# Side-chain preferences of a minibinder for an HTH LytTR-type domain-containing protein

The target is an HTH LytTR-type domain-containing protein from a Flavobacteriales bacterium.

Target sequence: MMVLRAPLVLRTAHGPQLFDARTLLRFDAEDKYARATTTDGRRIVVLHPLSDLEERLCCGERIGDLLFARTHRSCIVALHHVSGMDKLRNLVFDEHPAAPLSKRAWQELADLLGSLRHRRP

Starting binder: MSIEEYIVEAFLANDLKSLKRGLKIMVRRGKISKKQKEELEELAEEHPEVVMEFFEEGGSLSSLIKILEEMQ

All structures and outcomes described here come from computation, not from experiment.

## The target's N-terminal loop and Pro16

Should E42F+H47F+E57L+Q72N be made, recognition of the target is predicted to improve, and this variant becomes the incumbent. In a binder loop, Phe47 replaces histidine against target Pro7, while Leu57 in helix 4 keeps target Pro16 but gives up a salt bridge to Arg11. Phe42 grazes target Leu4, and Asn72 has no stable partner. Nonpolar cover for the prolines may help, although no edit is isolated.

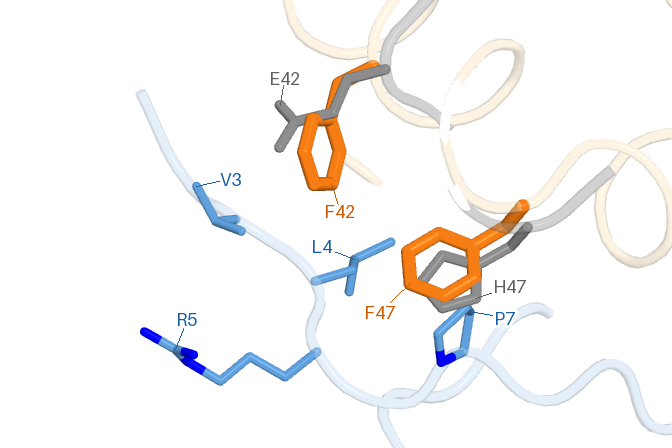
H47F and E42F near target Val3, Leu4 and Pro7, with old side chains gray, new ones orange and target residues blue. Here and below, any dashes link polar atoms that lie close in one sampled model; the text goes by what most predictions agree on, which may be fewer bonds.

With F54L+L64I, binding is expected to stay about level with the incumbent, which is retained. Leu54 reaches target Val9 and Gln17 as well as Pro16, and Ile64 settles against target Leu18. However, binder Ile67 loses target Gln17 and Met71 loses target Phe19, so gains and losses may cancel.

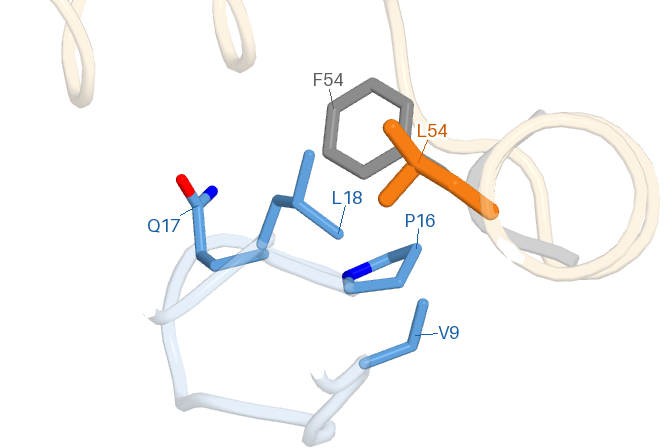
F54L among target Val9, Pro16, Gln17 and Leu18.

The E39A+G59S variant is predicted to bind far less tightly than the incumbent. Binder Glu39 originally rests on target Met2, and Gly59 skims target Pro16. No reliable complex emerges, so the cause is uncertain, though the binder's loop may need glycine's flexibility.

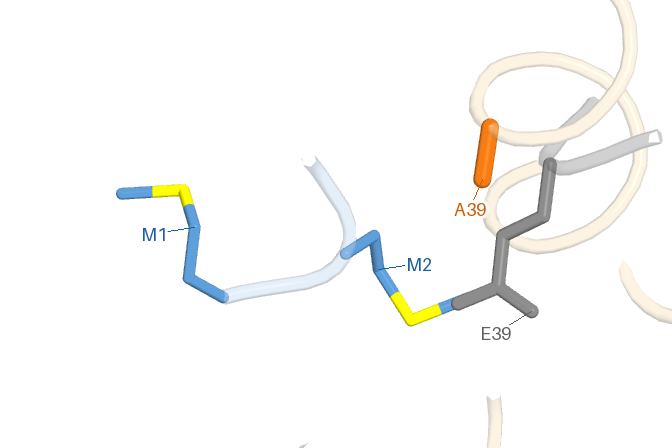
E39A beside target Met1 and Met2.

## The target's strands and Arg56

Should E39D+L43F+F54Y+I67L be made, modelled recognition deteriorates sharply. Phe43 in helix 3 lies against target Leu4, Pro7 and Leu18, where leucine made only glancing contact, and the other edited residues keep their partners. The contacts do not explain the loss.

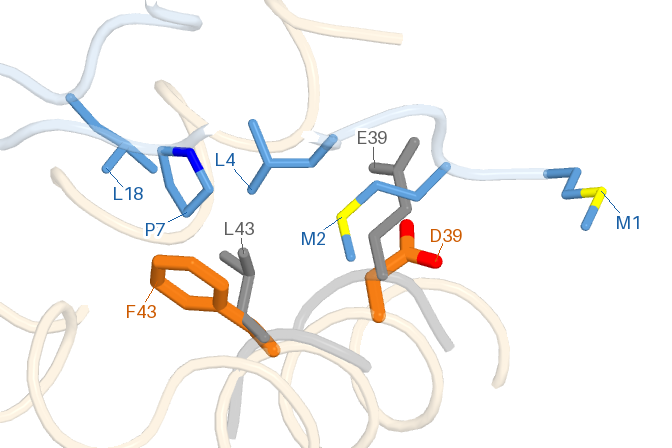
L43F and E39D with target Met2, Leu4, Pro7 and Leu18.

Once E38N+L57R is introduced, binding is expected to fall far below the incumbent's. The binder can no longer be placed with confidence. Since its Glu38 had no lasting target contact, the likelier cause is Arg57, which replaces a leucine on target Pro16 with a positive charge near target Arg11.

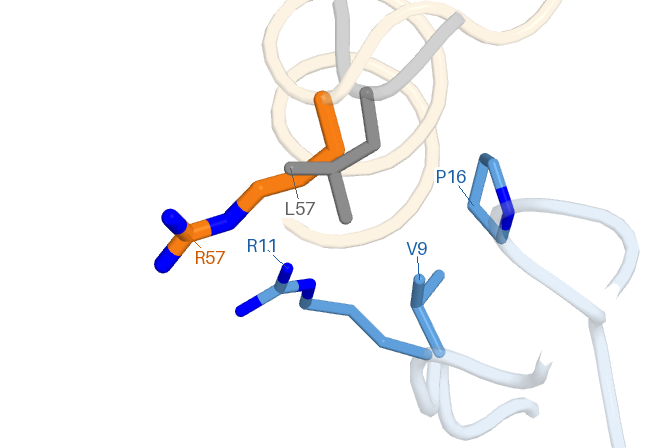
L57R near target Val9, Arg11 and Pro16.

The E39T+F47M+E53W+F54E variant is predicted to bind much more weakly, and its position is unresolved. Trp53 cannot reproduce the salt bridge from binder Glu53 to target Arg56, and Glu54 puts a charge where phenylalanine covered target Pro16. Either could be costly.

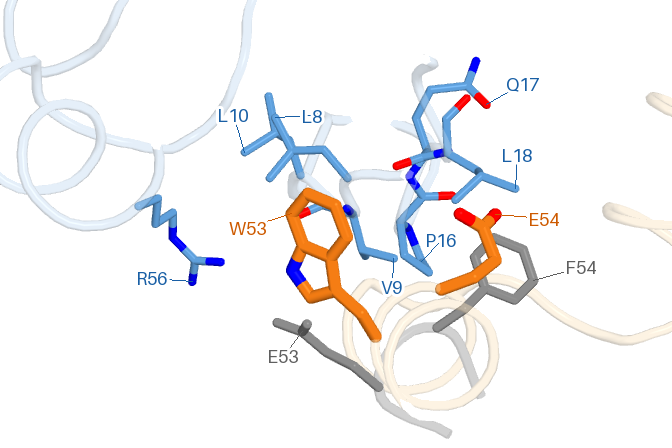
E53W and F54E laid onto the earlier design's pose, near target Val9, Pro16 and Arg56.

Should F42M+F54M be made, predicted recognition worsens greatly, with no dependable pose. Flexible methionines replace rings that brushed target Leu4 and covered Pro16. Because leucine at binder position 54 appeared in a neutral variant, losing that ring alone seems an insufficient explanation.

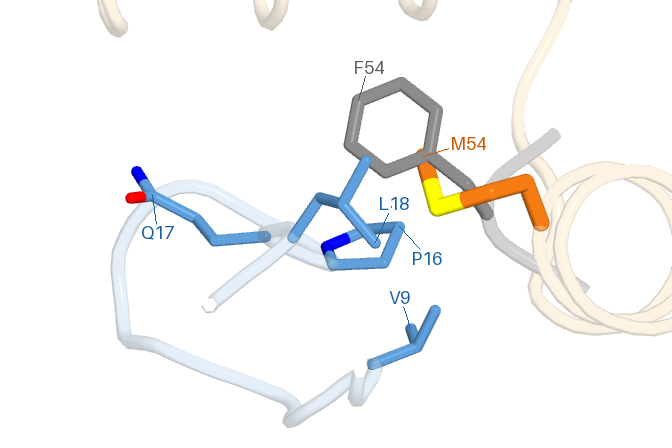
F54M among target Val9, Pro16, Gln17 and Leu18.

With E39R+L43F+E53D+I67H, binding is expected to decrease steeply. Arg39 leaves target Met2, and the shorter Asp53 only grazes target Val9 and Arg56, losing the salt bridge. Phe43 again broadens its contacts, while His67 retains target Gln17 and Leu18 with a more polar side chain. The lost bridge is one plausible contributor.

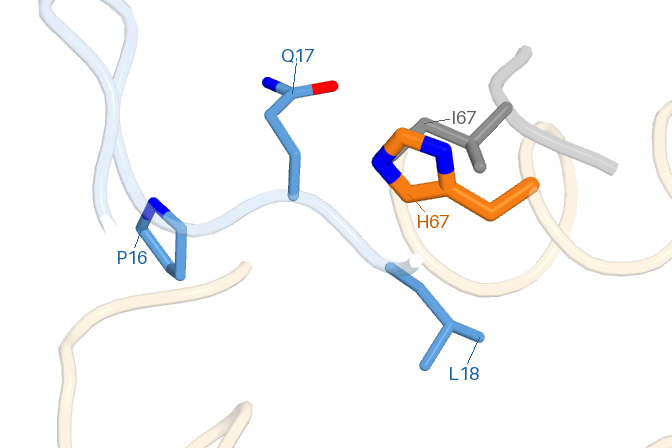
I67H beside target Pro16, Gln17 and Leu18.

The E39K+F42Y+L43H+L57F variant is modelled as binding far less tightly. Binder Lys39, Tyr42 and His43 shift their contacts toward target Met1, Val3 and Leu4. Phe57 spreads from target Pro16 onto Val9, Arg11 and Arg56, while binder Glu53 loses Val9, suggesting that the larger ring competes with its neighbour.

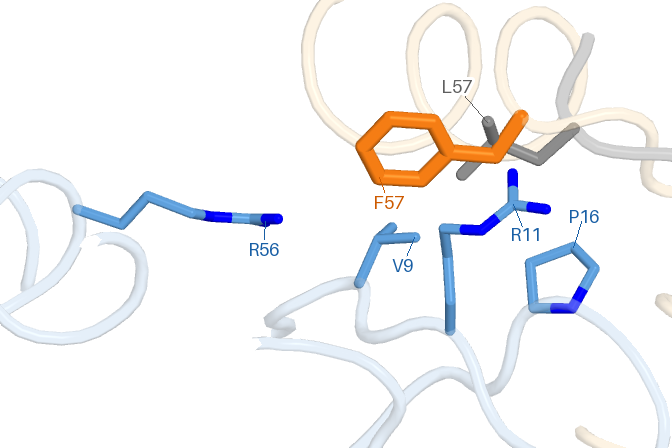
L57F with target Val9, Arg11, Pro16 and Arg56.

## Target Pro7 and the binder's C-terminal helix

Should E39N+V50A+F54Y+S63E be made, recognition is predicted to improve, and all four edits are carried forward. Asn39, Ala50 and Tyr54 keep target Met2, Pro7 and Pro16 respectively, while Glu63, like the serine before it, lacks a stable partner. Binder Leu43, Phe47 and Leu68 gain packing against target Leu18, Arg5 and Met2. The smaller alanine may let the surfaces settle together, but its effect is not isolated.

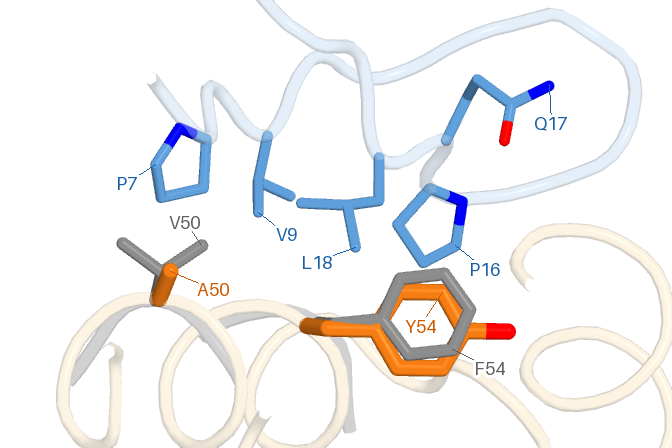
V50A and F54Y near target Pro7, Val9 and Pro16.

Once F42I+F47L+M71W+N72Y is introduced, binding is expected to drop far below the new incumbent's. Trp71 gains a backbone hydrogen bond with target Arg5, and Tyr72 stays peripheral. Meanwhile, Leu47 keeps Pro7 but loses target Leu4 and Arg5, and binder positions 39, 42 and 68 all release target Met2. The new bond apparently cannot repay these losses.

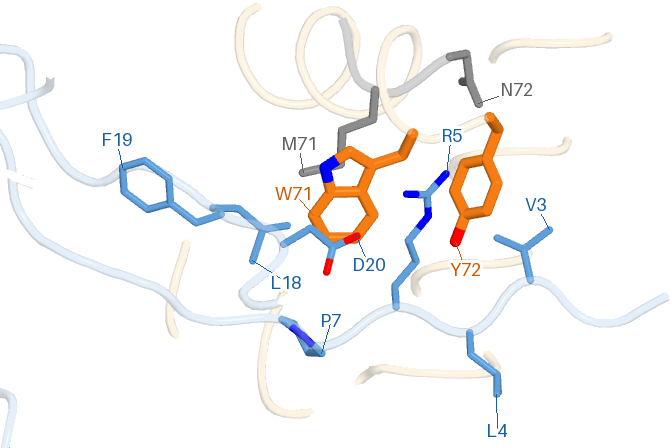
M71W and N72Y with target Val3, Arg5, Leu18, Phe19 and Asp20.

The F42L+E53V+I67A+N72T variant is predicted to bind much less tightly. Leu42 and Thr72 both contact target Met2. Val53 keeps target Val9 but cannot pair with Arg56, and Ala67 trades packing on target Gln17 for a faint touch on Leu18. These two losses are the likeliest causes.

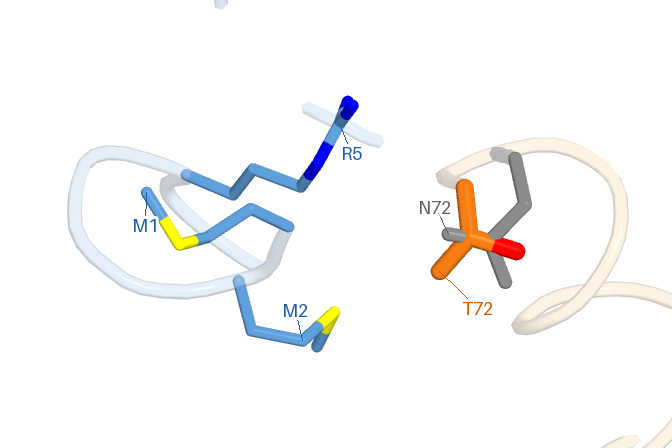
N72T near target Met1, Met2 and Arg5, with the old binder laid onto the new pose.

Should E53Q+L57D+G59R+L68E be made, computed recognition deteriorates severely, leaving no credible arrangement of the complex. The edits neutralise the partner of target Arg56, replace the loop glycine, and put acids where leucines covered target Pro16 and Met2. Burying those charges is probably unfavourable.

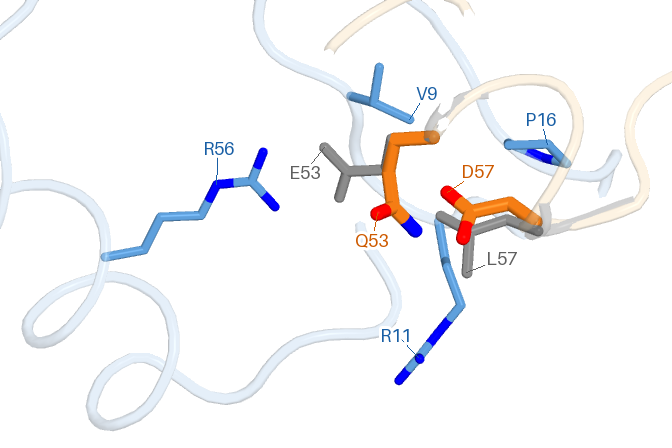
E53Q and L57D laid onto the earlier design's pose, near target Arg11, Pro16 and Arg56.

With L43W+G59M+L68V+M71Y, binding is expected to decrease greatly, and the docking becomes uncertain. Bulky rings replace binder Leu43 and Met71, which share target Leu18, while Val68 shortens a side chain resting on target Met2. Crowding is possible, as is strain from losing the glycine.

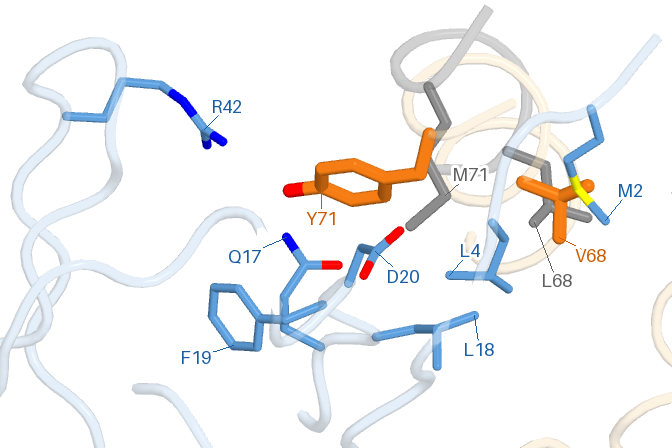
M71Y and L68V laid onto the earlier design's pose, near target Met2, Leu4, Leu18 and Phe19.

## Binder helix 4 and the preceding loop

The F42V+F47W+I67M+L68V variant is predicted to bind far more weakly than the incumbent. Trp47 preserves phenylalanine's contacts and adds a hydrogen bond to the backbone of target Leu4, and Met67 and Val68 remain engaged. Val42 loses target Met2, which may contribute but does not clearly explain so large a decline.

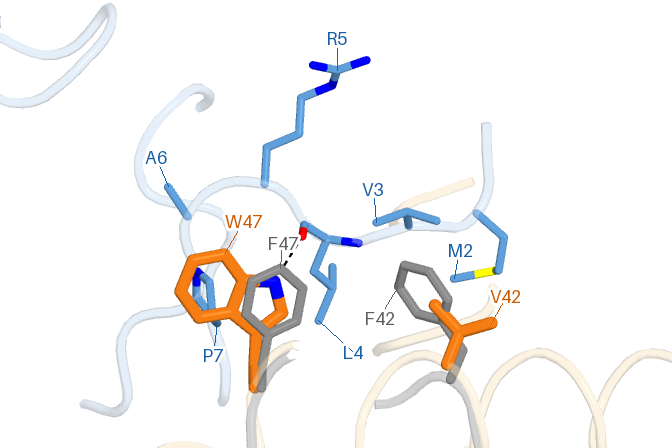
F47W and F42V beside target Met2, Leu4, Arg5 and Pro7.

Should V51A+M52R be made, recognition is predicted to improve, and the variant becomes the incumbent. Neither helix 4 position holds a stable target contact before or after, so contacts offer no explanation. An indirect effect on the binder's own packing or charge is possible.

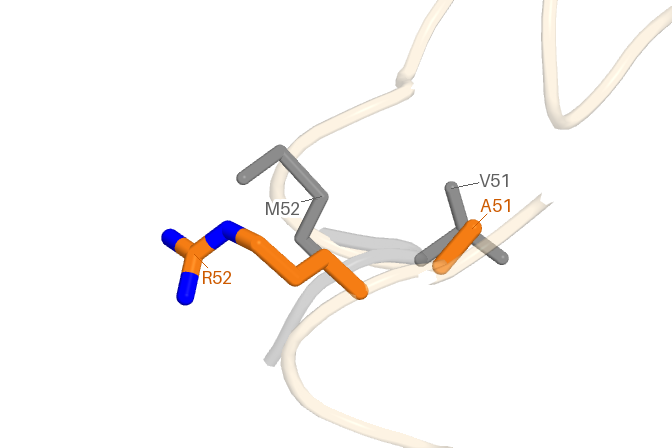
V51A and M52R, with no target residue close enough to be drawn.

Once F47M+A50Y+Y54W+I67L is introduced, binding is expected to fall sharply, with no trustworthy pose. Met47 removes a ring from target Pro7, Tyr50 and Trp54 add bulk at positions facing target Pro7 and Pro16, and Leu67 reshapes the side chain serving target Gln17 and Leu18. Overfilling the interface is a plausible reading.

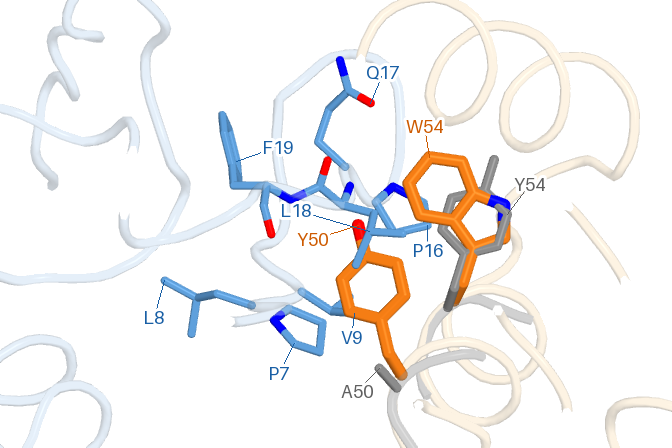
Y54W and A50Y laid onto the earlier design's pose, near target Pro7, Val9, Pro16 and Leu18.

## The interface as a whole

The best design carries E39N+E42F+H47F+V50A+V51A+M52R+F54Y+E57L+S63E+Q72N. It is predicted to bind far better than the starting binder, through a confidently modelled interface.

Final binder: MSIEEYIVEAFLANDLKSLKRGLKIMVRRGKISKKQKENLEFLAEEFPEAAREYFELGGSLSELIKILEEMN

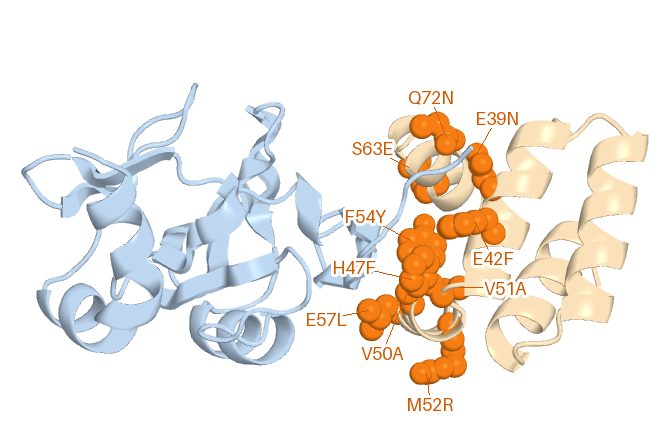
The final complex, with the target pale blue, the binder pale orange and side chains that differ from the start as orange spheres.

The predictions favour a largely nonpolar binder face with a well-placed acid. Phe47 covers target Leu4, Arg5 and Pro7, with a small Ala50 alongside. Tyr54 and Leu57 cover target Pro16, and Glu53 has the length and charge to reach target Arg56. The nonaromatic Leu43, Ile67 and Met71 gather around target Leu18. Asn39, Phe42 and Leu68 hold target Met2, whose backbone forms a hydrogen bond with binder Asn72. Away from these contacts, binder Ala51 and Arg52 are favoured as a pair.

The predictions disfavour variants that replace binder Glu53, Gly59 or either phenylalanine at 42 and 47, put charge at 54 or 57, or introduce rings at 43, 50 or 71. Because every trial combines edits, these preferences are inferences about individual positions. Extra contacts or hydrogen bonds do not by themselves improve predicted binding, particularly when existing contacts with target Met2 or Arg56 are lost.